Mutating a minibinder against a family 2 glycosyltransferase

The target is a glycosyltransferase family 2 protein from Enterobacteriaceae.

Target sequence: MRSTISAVILSKNEESVIADCLKSLDWADEIILLDSGSQDSTIEIANTYNAKVYYNLEWQGFGKQRQLAQSYASSDYILMIDSDERISENLKNSIIEILTQENTSRDLVYSCNRRNLFIDKYLSHGGWYPDKVIRIYHKSITYNDNLVHESLNYGDRSVINLHGDILHLTCRDLSTFTKKQIAYAEDWANERFIVGKKTSLLSAFTHAIFSFFKSYIIRAGFLDGAHGLVLSVSIFNYTLSKYLFLWAKCKSKQS

Starting binder sequence: MLLSLAEFFDIFAKLAAWDFENQDDRFERRNRGRHRRHHHYDEFDADFYQDFDELDEVLDELLD

Structure prediction before any mutation:
């Protein structure tokens, strides 16, 4: 007799990505989807894949939302997965192998490697792989209820890393990726300006150069070919923007 | 400010060593109570960019 597993997904307006996520879960004993107010085709799509759809419009943070979603699951084990992720065939086989074992697995949680997409290529380097995440665990374990820093309450349990990847749609287009970097850089600059940090143009370029070398050389981004180069240039631009935004704030008079 | 080649490679080697030593710390931060940005836009982004923001601080110390 093998253990059962419920795949648990949080969603809101995920119509462009949810179908492939659900297709990769057709081997799970149960699929739970907790929706927080989709207005697109997300729910319609989920129903065509026999997901059990539940609703919670009162968002109380990621931790509580994951707790609630898991509470609908009836299987022995939980696979916590995001709507923009897919379970690879090798990872599926690794999970099934665990479920068929006679074991005392309540003292274990399982991690796997997430492989991140950049444009049209899943990267192997540059800090984009491996990206180790804990996603498979016995139903007796739950997330904390932190509003902003949710994590699984697995205590002193051992973490076993499974063979096989989660495939993550990290960056599907460069424009959206760049807009996020600009927003992150502005947040950084605002925070540092408020506490009185100063900078110079020479410092800005120095930091940007070393950020490029960290991505491209230290993290071996060059092994991802042209994609690794473009990503590393993007990191140069992110770092340069942080310091140029800070420089500009320091030059502007406060009103 | 121009760095000599010797200074550049010394800084580069120290940054590489620091990065290698802190890989396990990234996993523990993410999975035991690590920071997430308030708006929780993307879990991967928060961890990935934090590494580069930390690099800036280490680099500031090495350049002094």
């Amino acid at each position: 007799m093998r253990s059962t597993i419920s795949a648990v997904i949080l969603s809101k307006n995920e119509e462009s990505v949810i179908a492939d996520c659900l297709k990769s879960l057709d081997w799970a004993d149960e699929i739970i989807l907790l929706d927080s107010g989709s207005q697109d085709s997300t729910i319609e799509i989920a129903n065509t894949y026999n997901a059990k759809v539940y609703y919670n419009l009162e968002w109380q943070g990621f931790g509580k939302q994951r707790q609630l979603a898991q509470s609908y699951a009836s299987s022995d084990y939980i696979l916590m997965i995001d709507s923009d992720e897919r379970i690879s065939e090798n990872l599926k086989n690794s999970i099934i192998e665990i479920l068929t074992q006679e074991n005392t697995s309540r003292d274990l949680v399982y991690s796997c490697n997430r492989r991140n997409l950049f444009i049209d290529k899943y990267l192997s380097h540059g800090g984009w792989y491996p990206d180790k995440v804990i996603r498979i665990y016995h139903k007796s374990i739950t997330y904390n209820d932190n509003l902003v820093h949710e994590s699984l309450n697995y205590g002193d349990r051992s973490v076993i890393n499974l063979h096989g990847d989660i495939l993550h749609l990290t960056c599907r287009d460069l424009s959206t990726f760049t807009k996020k970097q600009i927003a992150y850089a502005e947040d950084w600059a605002n925070e540092r300006f408020i506490v009185g940090k100063k900078t110079s143009l020479l410092s800005a370029f120095t930091h940007a150069i070393f950020s490029f070398f960290k991505s491209y050389i230290i993290r071996a981004g060059f092994l991802d070919g042209a994609h690794g180069l473009v990503l590393s240039v993007s990191i140069f631009n992110y770092t340069l923007s942080k310091y140029l935004f800070l420089w500009a704030k320091c030059k502007s008079k406060q009103s | 400010m121009l760095l000599s080649l010797a200074e550049f490679f010394d800084i580069f080697a120290k940054l590489a060593a620091w990065d290698f030593e802190n890989q396990d710390d990234r996993f523990e931060r993410r999975n035991r109570g690590r920071h997430r940005r308030h708006h929780h836009y993307d879990e991967f982004d928060a961890d990935f960019y934090q590494d580069f923001d930390e690099l800036d601080e280490v680099l500031d110390e090495l350049l002094d």

Every structure and outcome here is predicted, and none is measured.

1. What does F12L+F52L do, when binder F12 touches target F213, I217 and I218, and binder F52 touches target S211, K214, S215 and I235? The design ranks higher than the start and becomes the parent. On the target, L12 trades I217 for F210, while L52 meets I235 and Y238. The leucines may fit these hydrophobic surfaces better, but neither earns the credit alone.

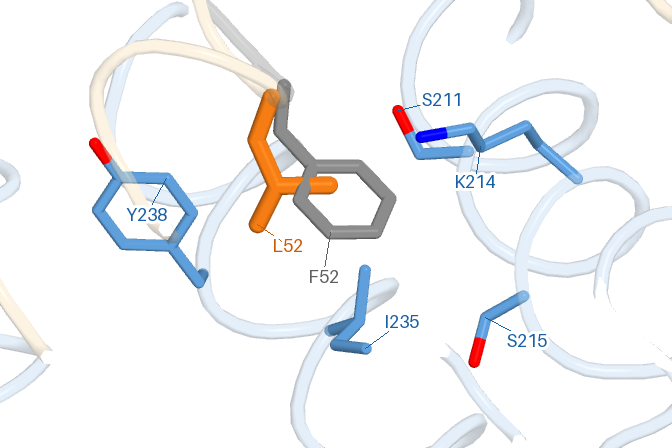
F52L, old side chain gray and new orange, with target S211, K214, S215, I235 and Y238 in blue. Only one of the repeated predictions is pictured each time, with dashes for its possible hydrogen bonds; the discussion ignores those that don't recur across predictions.

2. Binder L55 rests against target S211 and K214, so how does L55F fare? It is superior by the score and is carried forward. The ring keeps target K214 and reaches F210 and I218, probably covering more hydrophobic surface than leucine can.

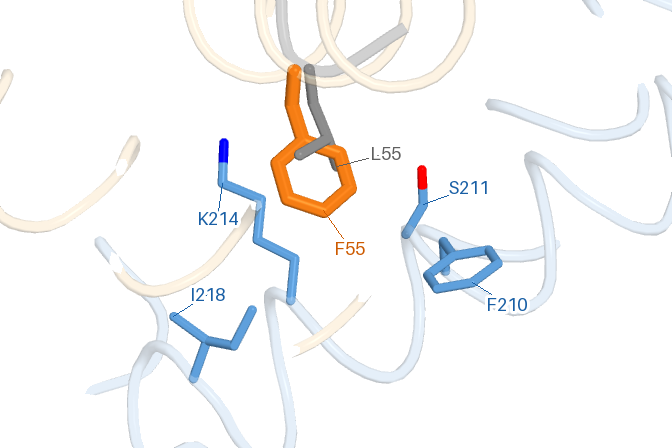
L55F with target F210, S211, K214 and I218.

3. What about F8I+R26K, where binder F8 lies against target I209, F210 and F213, and binder R26 sits near the target's like-charged R219? This design ranks lower, so the parent stays. I8 has no lasting contact, and K26 preserves the charge mismatch. Losing the ring is the likelier cause, though the pair does not isolate it.

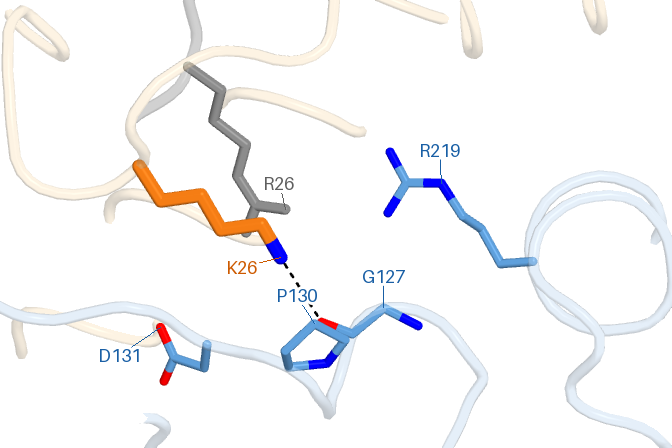
R26K, the old binder overlaid on the new pose, with target G127, P130, D131 and R219.

4. How does Y41L+L52Y compare, given that binder Y41 touches target Y184 and hydrogen-bonds to D187, while binder L52 contacts target K214, I235 and Y238? It ranks about level and is not kept. L41 retains target Y184 without the hydrogen bond, and Y52 exchanges target Y238 for S211. The surviving packing may be enough, or opposing effects may cancel.

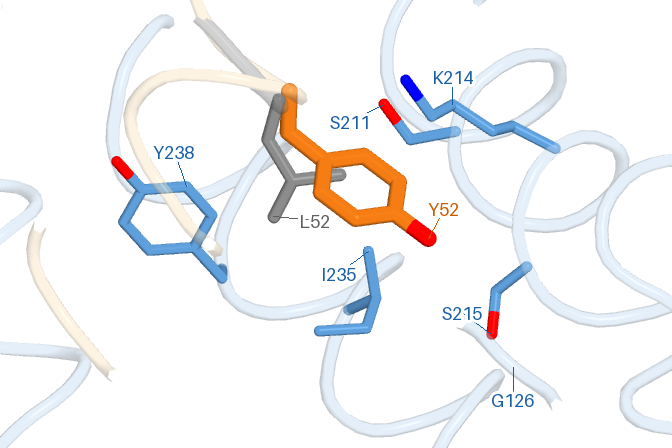
L52Y with target G126, S211, K214, S215, I235 and Y238.

5. What follows from H40G+E43D, when binder H40 has no stable contact and binder E43 forms salt bridges with target R114 and R135, near acidic D82? The ranking is essentially unchanged, and the parent stays. G40 grazes target Y184, and D43 keeps only the bridge to R114. Less repulsion from target D82 may offset the lost bridge.

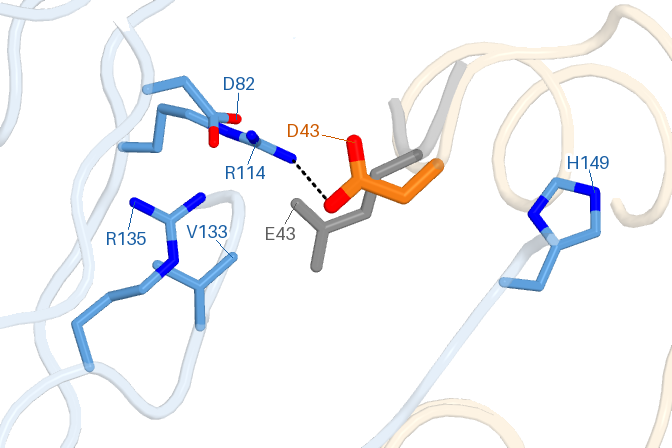
E43D with target D82, R114, V133, R135 and H149.

6. What happens when F8S puts serine in place of the ring touching target I209, F210 and F213? The design is inferior by the score and is dropped. S8 only brushes target F210, and binder F55 loses target I218. A small polar side chain probably cannot cover this hydrophobic patch.

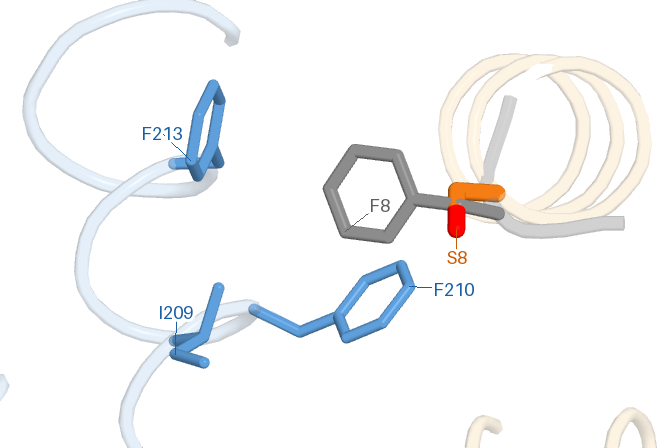
F8S with target I209, F210 and F213.

7. And F8D, which offers the same patch a negative charge? It ranks lower than the parent and is discarded. D8 scarcely reaches target F210, and binder L12 and F55 both lose target I218. Aspartate favors water, so it is likely a poor partner for nonpolar residues.

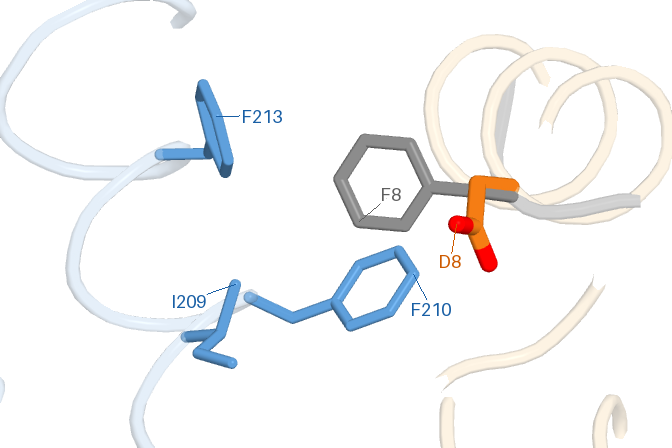
F8D with target I209, F210 and F213.

8. How does L3V+F8Y fare, shortening binder L3, which touches target F210, and adding a hydroxyl to that same binder ring? It ranks lower and is set aside. V3 makes no lasting contact, and Y8 keeps only target F210. The hydroxyl may suit the patch poorly, but the shorter valine could also be responsible.

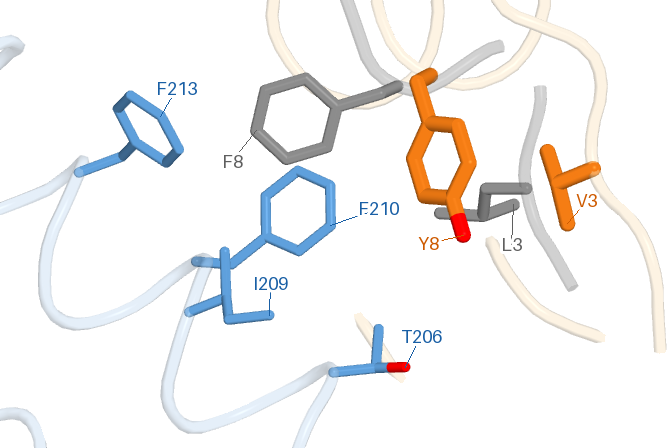
L3V+F8Y with target T206, I209, F210 and F213.

9. What does N22T+R37A do, when binder N22 has no stable contact and binder R37 touches target W188, pairs with E191 and lies near positive R192? It is superior by the score and becomes the parent. Neither new residue holds a target contact, so there is no direct explanation. The benefit may be indirect: binder F20 now meets target I218 and R219, and binder Q23 hydrogen-bonds to that arginine.

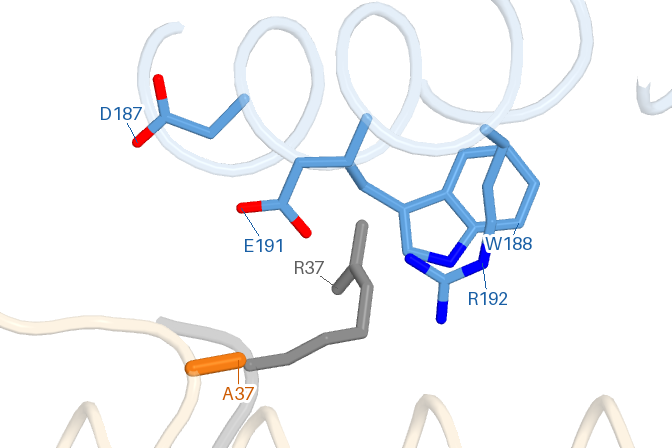
R37A with target D187, W188, E191 and R192.

10. What comes of E57Q+D60I, given that binder E57 pairs with target R192, while binder D60 pairs with target K197 and hydrogen-bonds to H207? The design roughly ties with the parent and is not adopted. Both salt bridges go, but I60 leans on target H207, and binder D56 gains side-chain hydrogen bonds to target H207 and Y243. These may compensate.

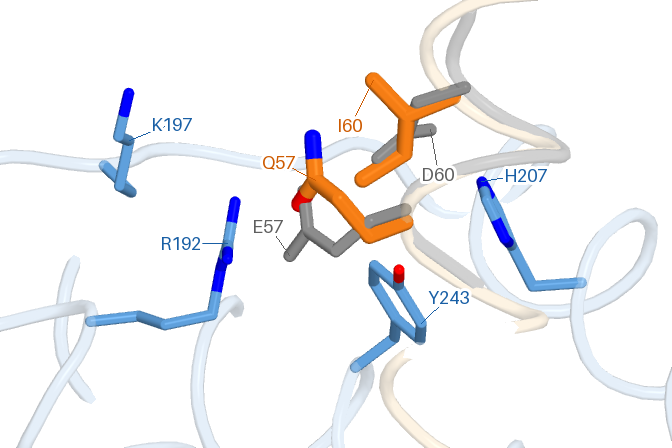
E57Q+D60I with target R192, K197, H207 and Y243.

11. Binder Q23 hydrogen-bonds to target R219, so where does Q23L land? It ranks lower, and glutamine stays. L23 finds no steady partner, and binder F20 loses target I218 and R219. Leucine's side chain cannot hydrogen-bond, which suggests that the polar link helps seat this part of the first helix.

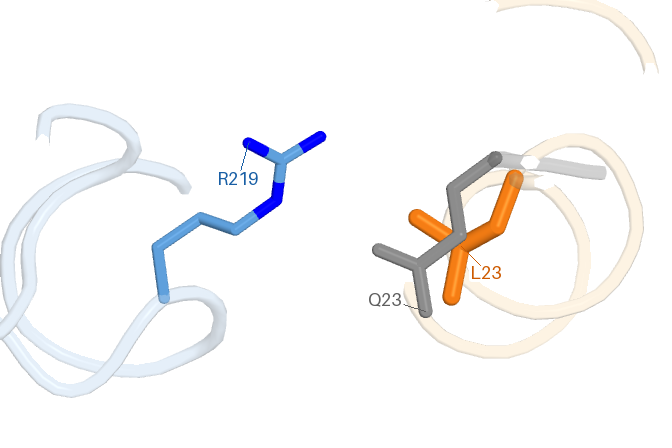
Q23L with target R219.

12. What about E43D+L52Y, with binder E43 bridging to target R114 and R135, and binder L52 touching target K214, I235 and Y238? It is inferior by the score and is dropped, although each mutation appeared in a neutral pair on the earlier parent. D43 loses target R135, and Y52 again swaps target Y238 for S211. Binder F20 and Q23 also lose their contacts, which the earlier parent lacked, perhaps explaining the difference.

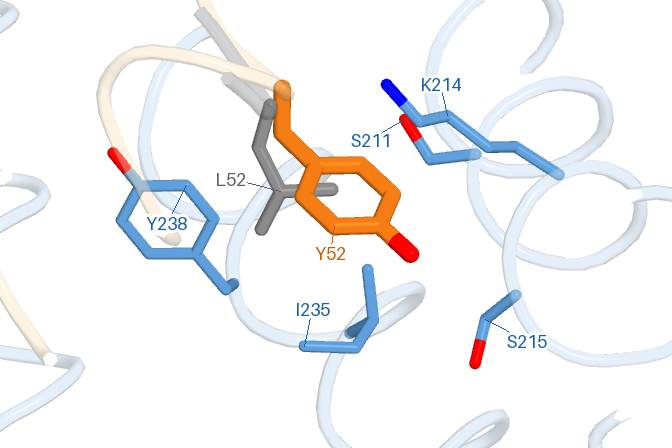
L52Y with target S211, K214, S215, I235 and Y238.

13. How does L3I+D51P compare, when binder L3 contacts target F210 and binder D51 just grazes target K214? It ranks lower and is not kept. Both new residues preserve those contacts, but binder Y41 loses its hydrogen bond to target D187, and binder F55 loses target I218. Proline lacks a backbone hydrogen-bond donor and may distort the second helix, though its effect is not isolated.

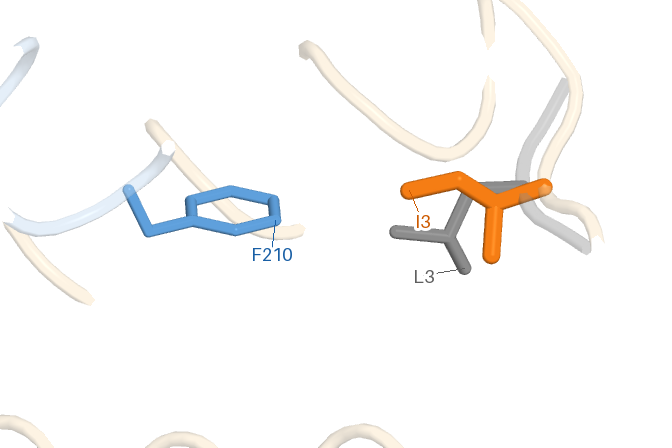
L3I with target F210.

14. What does L15I+R32M bring, given that binder L15 touches target F210, while binder R32 lies against target Y154 and hydrogen-bonds to the G155 backbone? The design is inferior by the score, so the parent stays. I15 adds target K214 and I218, but M32 only skims target H149, E150 and S151. Binder F8, L12 and F20 also lose some packing, so either the missing arginine or a disturbed first helix could be responsible.

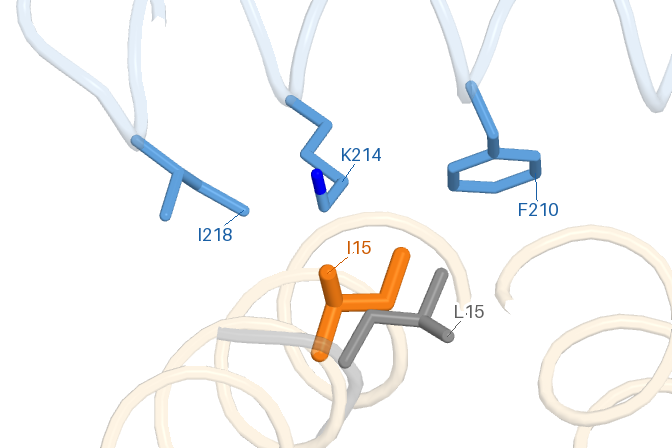
L15I with target F210, K214 and I218.

15. What happens with H35M+A37R, where binder H35 lightly touches target V148 and H149, and binder A37 has no stable contact? It ranks about the same and is not adopted. Neither new residue engages the target steadily. Arginine thus returns without evident cost in this pair, a caution against crediting R37A alone for the earlier gain.

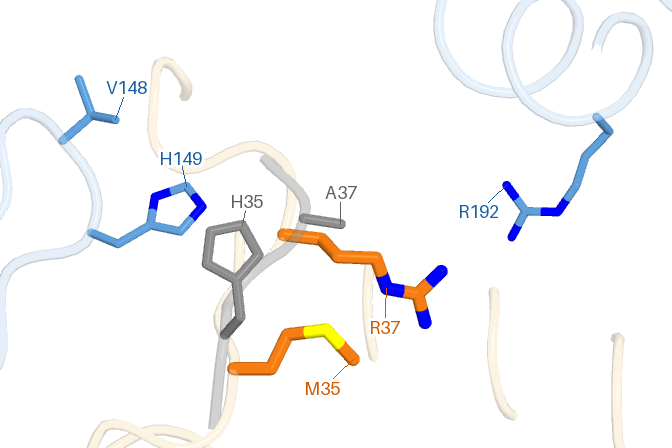
H35M+A37R with target V148, H149 and R192.

The best overall is design 9, which carries F12L+N22T+R37A+F52L+L55F. It ranks far higher than the start, and its interface is predicted with confidence.

Final binder sequence: MLLSLAEFFDILAKLAAWDFETQDDRFERRNRGRHRAHHHYDEFDADFYQDLDEFDEVLDELLD

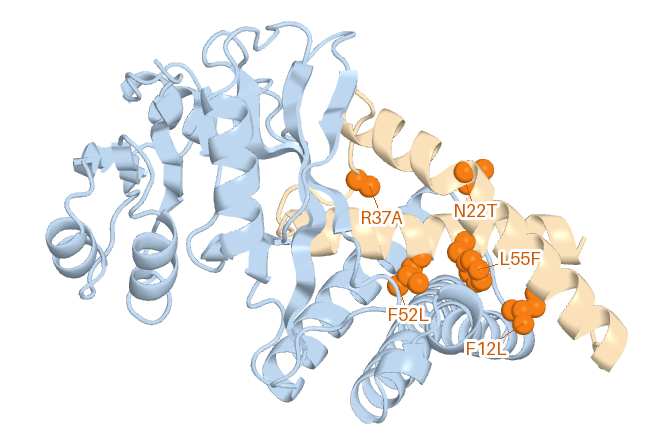
The final complex, target pale blue and binder pale orange, with side chains that differ from the start as orange spheres.

The predictions favor hydrophobic cover over target I209, F210, F213 and I218. The clearest preferences are phenylalanine at binder positions 8 and 55, while leucines at 12 and 52 are supported as a pair. They also favor a hydrogen-bonding side chain, here binder Q23, facing target R219.

In the modelled interface, the binder's aromatic F44, F48 and Y49 cover the region around target W128, Y184 and I235, and its acidic D45, D53 and D56 pair with target K180 or K242, though no mutation tests these. Binder positions 35, 37, 40, 41, 57 and 60 appear tolerant in the pairs tried.

The predictions argue against small polar or acidic residues at binder position 8 and leucine at 23. Less certainly, because the mutations come in pairs, they disfavor isoleucine or tyrosine at 8, proline within the second helix, and giving up binder R32's hold on target Y154 and G155.